Editing an antibody Fv against ribosomal protein uL24

Our target is large ribosomal subunit protein uL24 from Francisella tularensis subsp. holarctica: MNRLKKGDDVIVIAGKDKGRRGVVKSFAKGGSLVLVEGINIVKKHIKPNPNRGIEGGVVEKELPVDASNVAIFNPATEKADRVGYKFVDEKKVRYFKSNGELVDL

Our starting binder is this antibody Fv: VH: EVQLVQSGAEVKKPGASVKVSCKASGYIFTNFFMHWVRQAPGQGLEWIGGISPYSGKTYYRRKFQGRVTMTADTSTSTVYMELSSLRSEDTAVYYCARDTGASFRPRSSLNYWGQGTLVTVSS VL: DVQVTQSPSSLSASVGDRVTITCRSSQSLLYSNGYSSLSWYLHKPGKAPQLLIYDIARRFSGVPDRFSGSGSGTDFTLTISSLQPEDFATYYCLQFYGDSGTFGQGTKVEIK

This is the structural model for those sequences.
């Protein structure tokens, strides 16, 4: 079960990017990995291949991180938080566990 | 407590440049996008642009493209806005304001504001 | 740039009145993930603007519950359910779309 969604504002809570914030772009590996904008940037060396029109060089690429290393960011408390579910007007909605405010509007 | 403290009032001649500073405290500086907004006398609020202190990337309203430069100094937690080729129409109070939640781009809202810096452009 | 038009430009009202201010954008503000960036500010002469409502309907900390926001797509509304003397101010909406922001032209609320 993945309580994060594409577009969520998250903060890294463990690993080399701890404390950095980003936006969820996508999920991989059944939701165990998450791709976060601006997080886990690596440099990839691309070898020249003139036969295929590839110049080569160094590019930056975002790689997925373990979903357990990322938490939703609560802008009201300015801290990492957890997501809960509840029903409002018979619709399932996400809420911030620390203060009960809705994640989605 | 979040605070944004701006540099003092400036008086400039047409054609000059002005550089306004905004020193942030009370939060993790690189975690929030910083905006600049102005209000000319008798006019409404006008968004100028902003900067991610995390990446250094800037976003400018098209009207200001080519005349405005924004920079961030993470060692002093300070954002700067420089406006060049000043005209009398640039007379305004200039505000810095922190994004409510976004860190990379202008996306959410402006929850904490500096006190404002009056820039007067007169001959 | 997205254009944003507020209505009305000004109004006069009495303490206790329900006040409604609208903000209309020139195009939909809806992102592909269902998010829209629309916020409301109160501005008094000589002071910095104050955030009232963000993310269309979310009240900022410390803002009285008489202020509410609603809307979607291109049409957005700020409502003051019972106007108070301290609510005399100019109100602005702000949108972000396409990495750029635009304020509405403002609505001046005067107390009779």
């Amino acid at each position: 079960m993945n309580r994060l969604k594409k577009g969520d504002d998250v903060i890294v809570i463990a690993g080399k990017d701890k404390g950095r914030r980003g936006v969820v772009k996508s999920f991989a590996k059944g939701g165990s990995l998450v791709l976060v904008e601006g997080i886990n940037i690596v440099k990839k060396h691309i070898k020249p291949n003139p036969n295929r029109g590839i110049e080569g060089g160094v590019v930056e690429k975002e790689l997925p991180v373990d979903a357990s290393n990322v938490a939703i960011f609560n802008p009201a408390t300015e801290k990492a938080d957890r997501v809960g579910y509840k029903f409002v007007d018979e619709k399932k909605v996400r809420y911030f566990k620390s203060n009960g405010e809705l994640v989605d509007l | 407590e979040v605070q944004l403290v701006q540099s003092g009032a400036e008086v400039k001649k047409p054609g000059a440049s002005v550089k306004v500073s905004c020193k942030a405290s009370g939060y993790i500086f690189t975690n929030f996008f910083m905006h600049w907004v102005r209000q000319a006398p008798g006019q409404g609020l006008e968004w100028i642009g902003g900067i991610s202190p995390y990446s250094g990337k800037t976003y400018y309203r098209r009207k200001f493209q080519g005349r405005v430069t924004m920079t961030a100094d993470t060692s002093t937690s300070t954002v700067y806005m420089e406006l060049s080729s000043l005209r009398s129409e640039d007379t305004a109070v200039y505000y810095c304001a922190r994004d409510t939640g976004a860190s990379f781009r202008p996306r959410s809202s402006l929850n904490y504001w500096g006190q404002g810096t009056l820039v007067t452009v007169s001959s | 740039d997205v254009q944003v038009t507020q209505s009305p430009s000004s109004l006069s009202a009495s303490v206790g009145d329900r006040v409604t201010i609208t903000c209309r954008s020139s195009q939909s503000l809806l992102y592909s993930n269902g998010y829209s960036s629309l916020s409301w500010y109160l501005h008094k002469p000589g002071k910095a603007p104050q955030l009232l409502i963000y993310d269309i309907a979310r009240r900022f900390s410390g803002v009285p519950d008489r202020f509410s926001g609603s809307g979607s797509g291109t049409d957005f509304t700020l409502t003051i359910s019972s106007l108070q003397p301290e609510d005399f101010a100019t109100y602005y909406c702000l949108q972000f779309y396409g990495d750029s922001g635009t304020f509405g032209q403002g609505t001046k609320v005067e107390i009779k």

The site is a patch of target strands and loops. In the starting design, VH meets the stretch from G19 to G22, along with E37, G38, F73 and E78, while VL reaches L102, V103 and L105 at the target's C-terminal end. Binder residues carry a VH or VL label, and numbering is sequential along each chain, with no antibody scheme. Nothing here is measured; structures and outcomes alike are computed predictions.

We begin with VH R98N, and as far as binding goes, it is predicted to be detrimental. This arginine, at the base of CDR-H3, forms a salt bridge with target E78. Asparagine is shorter and neutral, so it presumably cannot replace that pairing, though the variant has no reliable pose.

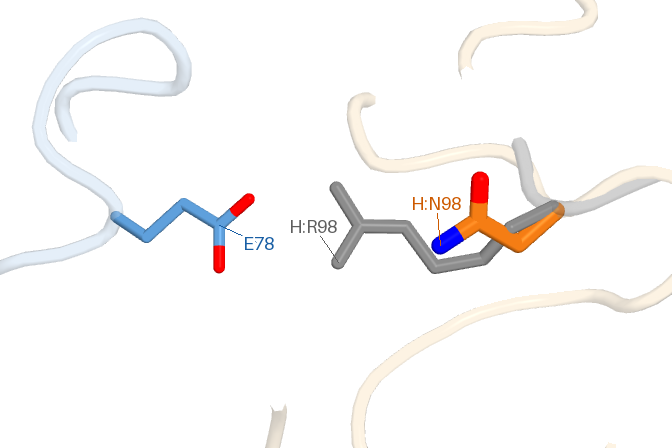
VH R98N is laid onto the earlier pose near target E78, with the old side chain gray, the new one orange and the target blue. The close-ups each come from a single predicted structure, whose polar contacts are dashed; the text goes by what most predictions agree on, which may be fewer bonds.

For VH N31Q + VL R58S, the predicted outcome is a loss of engagement. VH N31, in CDR-H1, hydrogen-bonds to the target's G19 backbone and lies against R21. VL R58, in CDR-L2, bonds to the backbone of L102 and V103 and rests on L105. The new arrangement is uncertain, and either edit could be responsible.

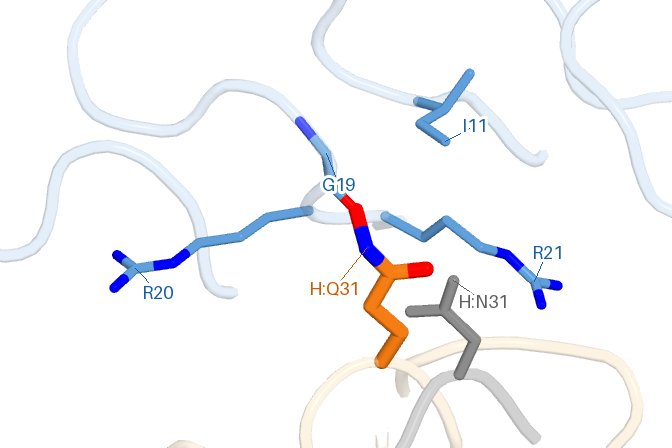
VH N31Q is shown with target I11, G19, R20 and R21.

What VL R58E does, basically, is reduce predicted binding. We get no trustworthy pose, but glutamate cannot donate the hydrogen bonds that arginine gives the target backbone, which is a likely cost.

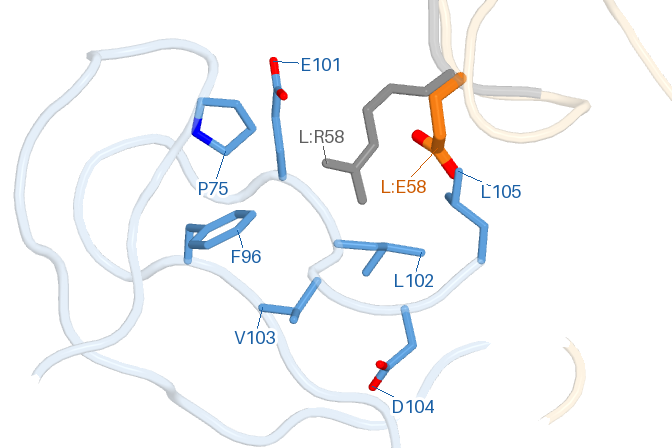
VL R58E is laid onto the earlier pose beside target P75, F96 and E101 through L105.

The binder bearing VH F32H is predicted to underperform the best design so far. This CDR-H1 phenylalanine sits against target F73. Histidine's smaller, more polar ring may suit that hydrophobic partner less well, although its placement is unresolved.

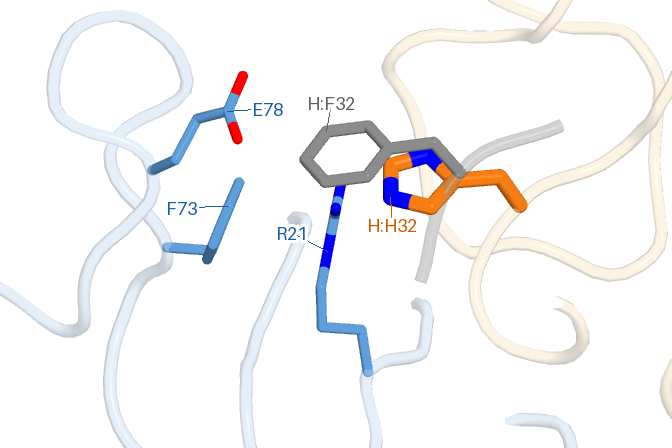
VH F32H appears with target R21, F73 and E78.

For modelled binding, VH F32I is detrimental too, again without a dependable structure. Isoleucine is hydrophobic but branched, so the two replacements together suggest that target F73 prefers a partner both flat and nonpolar.

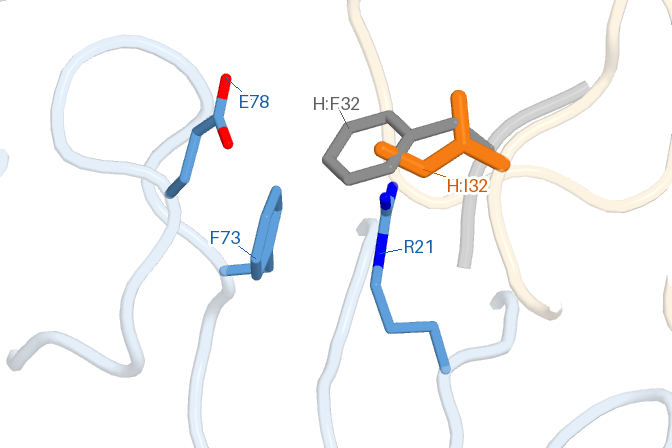
VH F32I is laid onto the earlier pose near target R21, F73 and E78.

The computed outcome of VH R98Y is a loss. Tyrosine reaches further than asparagine, but it too lacks a charge to pair with target E78. That points toward the salt bridge, though we cannot say where the tyrosine sits.

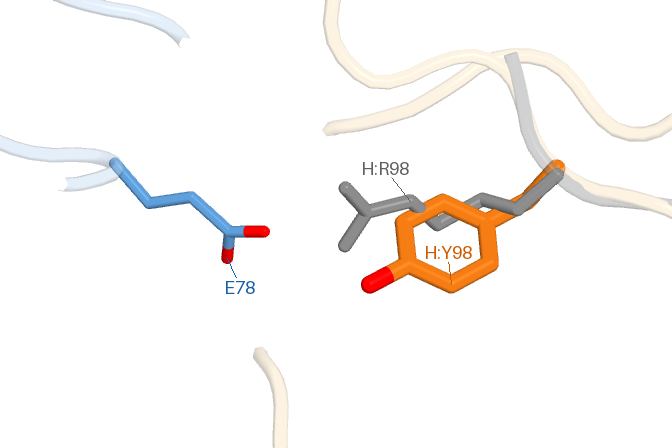
VH R98Y is laid onto the earlier pose beside target E78.

What VH F32I + VH Y112F does is lower predicted binding. It removes the ring against target F73 and the hydroxyl of a CDR-H3 tyrosine that only grazes E78. No clear pose emerges, and since VH F32I already loses alone, we learn little about its companion.

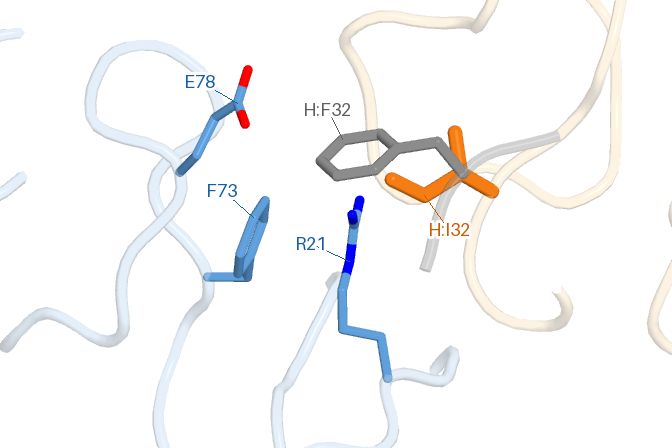
VH F32I is shown with target R21, F73 and E78.

The binder bearing VL Y31D is predicted to outperform the best design so far by a wide margin. Neither residue at this CDR-L1 position holds a steady target contact. Elsewhere, VH R107 gains a hydrogen bond to the target's G7 backbone, VL N33 meets K6 and VL Y54 meets P75, while VH F104 leaves R21. Perhaps the small, acidic side chain lets the loops settle differently. We carry this edit forward.

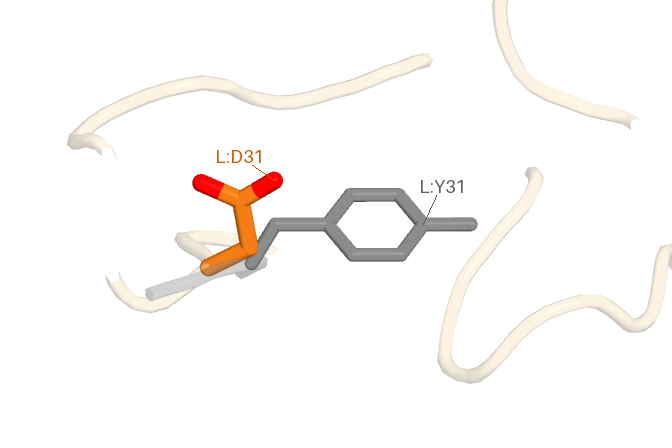
VL Y31D is shown with no target residue close enough to draw.

As far as predicted binding goes, VH N31Y + VH F104L is strongly detrimental. A bulky ring replaces the asparagine that bonds to target G19, and leucine replaces the CDR-H3 ring lying across G22, E37 and G38. Either could spoil a close fit, and the variant cannot be placed with confidence.

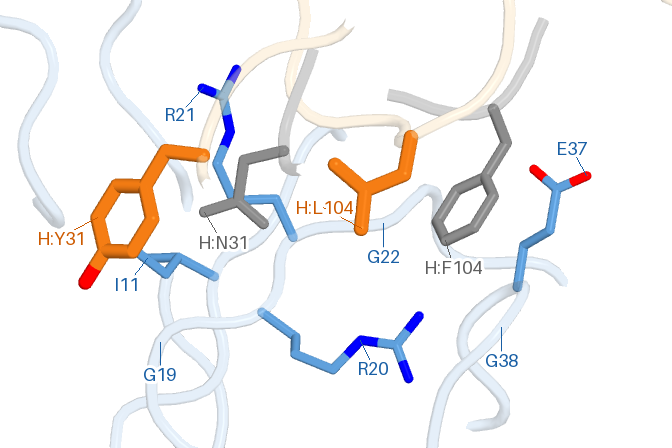
VH N31Y + VH F104L appears with target I11, G19 through G22, E37 and G38.

For VH I28T + VH N31P, the modelled outcome is a loss. VH I28, in CDR-H1, only brushes target G19, and threonine makes no lasting contact. Proline keeps the R21 contacts but, having no donor, loses the bond to G19. Despite some gains elsewhere, CDR-H3 gives up contacts, including the salt bridge from VH R105 to target E37. Proline is a natural suspect, but it is not tested alone.

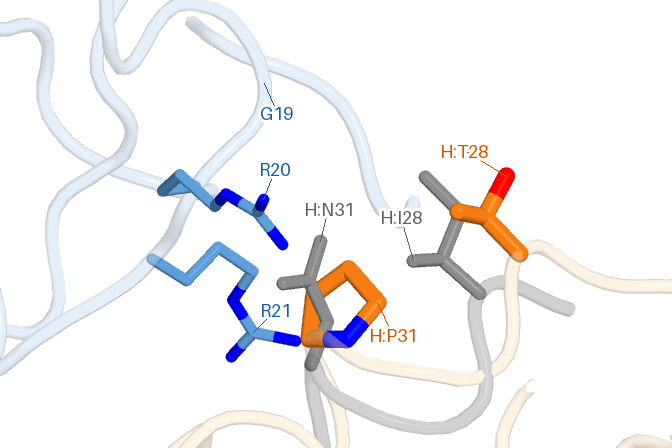
VH I28T + VH N31P is shown beside target G19, R20 and R21.

What VH F104K does is weaken predicted binding. Lysine still touches target E37 but no longer covers G22 or G38. Glycines leave backbone exposed, and a broad ring probably covers it better than a thin, charged chain, even with a glutamate nearby.

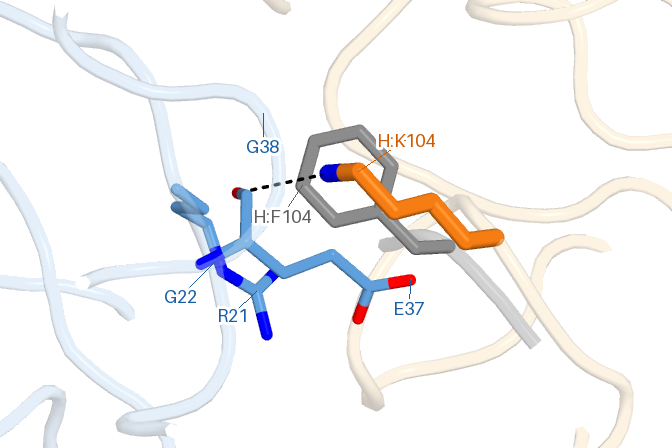
VH F104K appears with target R21, G22, E37 and G38.

The binder bearing VH S55N is expected to outperform the best design so far. Neither serine nor asparagine at this CDR-H2 position contacts the target consistently, so direct contacts do not explain it. Elsewhere, VH N31 gains a bond to the target's R21 backbone, VH F32 meets E78 and VH R105 meets V23, while VH R107 loses its bond to G7. We keep this edit alongside VL Y31D.

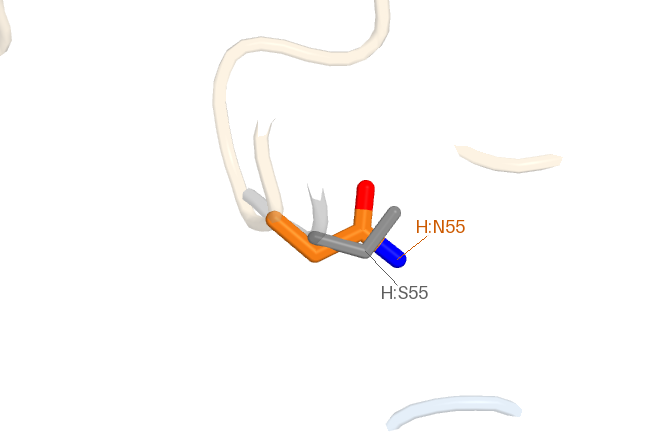
VH S55N is shown with no target residue near enough to draw.

In terms of computed binding, VH R98H + VL N33Q is highly detrimental. It removes the arginine paired with target E78 and lengthens a CDR-L1 side chain that rests against K6 and G7. The pose is unsettled, and this pair alone cannot divide the blame.

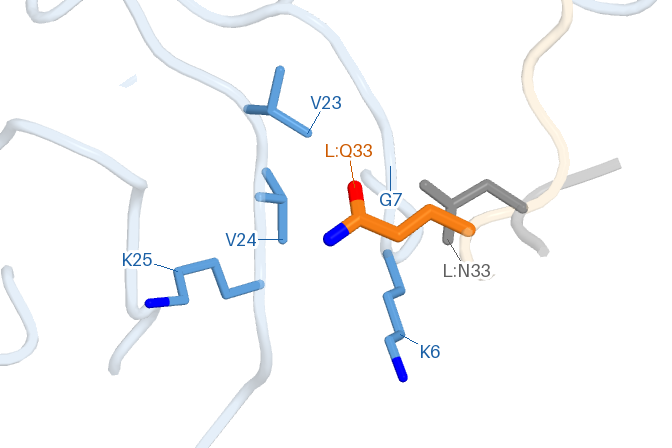
VL N33Q appears with target K6, G7 and V23 through K25.

The predicted outcome of VH R98H alone is a large loss, so this edit suffices to do serious harm. Again we have no reliable structure. Histidine is short and mostly neutral, and like asparagine and tyrosine it probably cannot sustain the salt bridge to target E78.

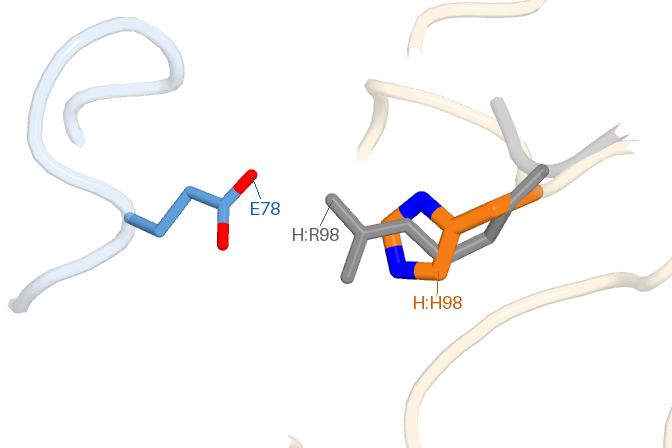
VH R98H is shown beside target E78.

What VL R58I does is sharply reduce modelled binding. By now the arginine also forms a salt bridge with target E101. Isoleucine keeps the L105 contact, and VL D55 joins it there, but the bridge and the backbone bonds to L102 and V103 vanish. Hydrophobic contact apparently cannot make up for them.

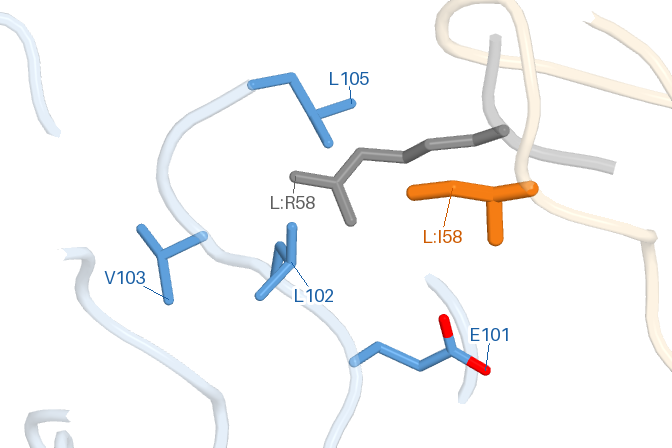
VL R58I appears with target E101, L102, V103 and L105.

The binder bearing VH R105H is predicted to fall behind the best design so far. Both residues at this CDR-H3 position lean on target V23. However, VH F104 loses contact with E37 and VH N111 loses a hydrogen bond to E78, so the cost may be spread through the loop.

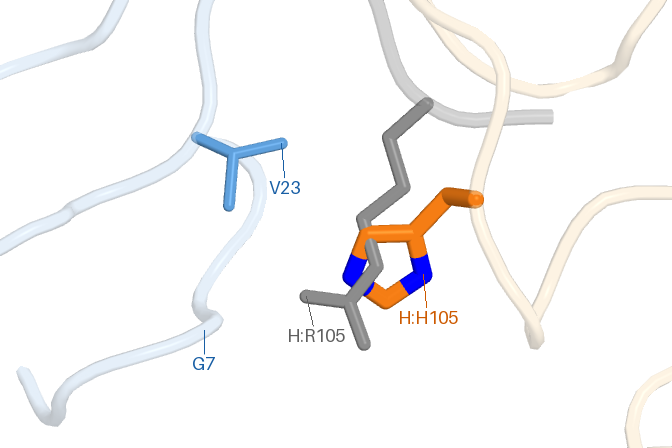
VH R105H is shown with target G7 and V23.

As far as binding goes, VH A102Q is predicted to be severely detrimental. This CDR-H3 alanine tucks against target R21 and G22 while its backbone bonds to D9. Glutamine may simply be too large, though there is no firm pose to confirm it.

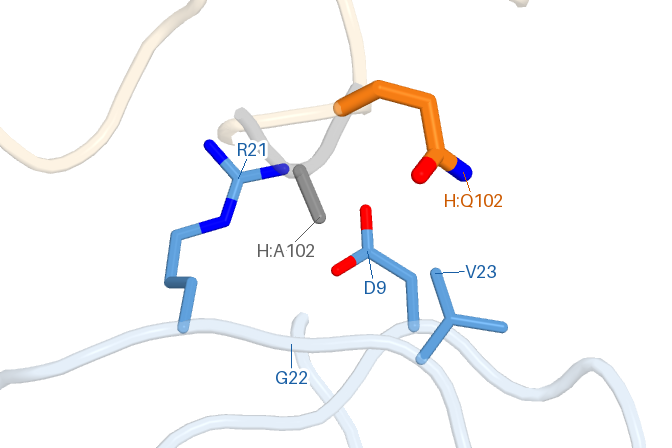
VH A102Q appears with target D9, R21, G22 and V23.

For VH I28T + VH A102S, the predicted outcome is an improvement, and we keep both edits. Threonine gives up the glancing touch on target G19. Serine stays against R21, but the G22 contact and the backbone bond to D9 are gone. These contacts do not explain the gain, and neither edit is tested alone, so the credit stays with the pair.

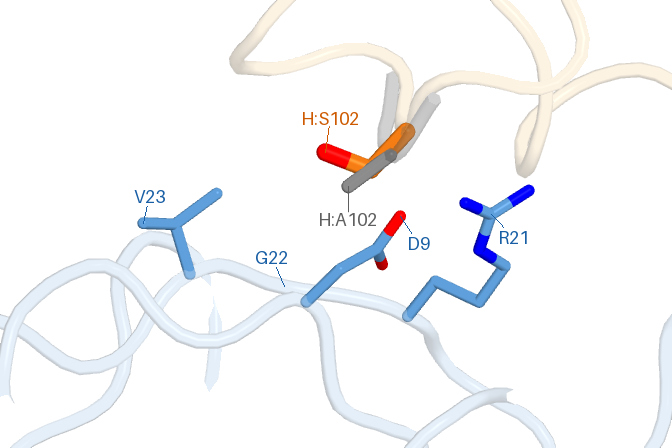
VH A102S is shown with target D9, R21, G22 and V23.

The best design overall carries VH I28T + VH S55N + VH A102S + VL Y31D. It has a confidently modelled interface and is predicted to bind far better than the start: VH: EVQLVQSGAEVKKPGASVKVSCKASGYTFTNFFMHWVRQAPGQGLEWIGGISPYNGKTYYRRKFQGRVTMTADTSTSTVYMELSSLRSEDTAVYYCARDTGSSFRPRSSLNYWGQGTLVTVSS VL: DVQVTQSPSSLSASVGDRVTITCRSSQSLLDSNGYSSLSWYLHKPGKAPQLLIYDIARRFSGVPDRFSGSGSGTDFTLTISSLQPEDFATYYCLQFYGDSGTFGQGTKVEIK

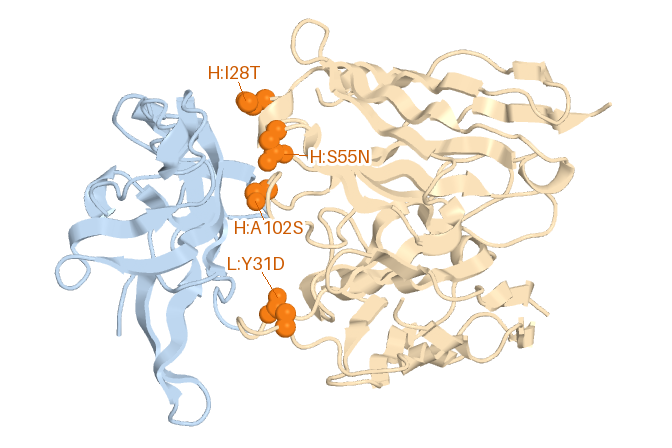
The whole final complex shows the target in pale blue and the binder in pale orange, with side chains that differ from the start as orange spheres.

So what does this target want? The predictions favor arginine at VH 98, paired with target E78, and at VL 58, reaching E101 and the neighboring backbone. They favor phenylalanine at VH 32 against F73, and at VH 104 across G22, E37 and G38. Asparagine at VH 31 suits the target backbone at G19 and R21, though it is only ever replaced in paired edits. Arginine is preferred to histidine at VH 105, and VH 102 seems to need a small side chain. VH Y54 against target R20 and VH R107 paired with D9 also contribute contacts, but neither is tested.

Away from the direct contacts, the predictions favor small polar residues: aspartate at VL 31, asparagine at VH 55, and threonine at VH 28 together with serine at VH 102. They argue against removing the charge of the anchoring arginines, trading the flat rings for branched or polar side chains, and adding bulk where CDR-H3 lies close to the target.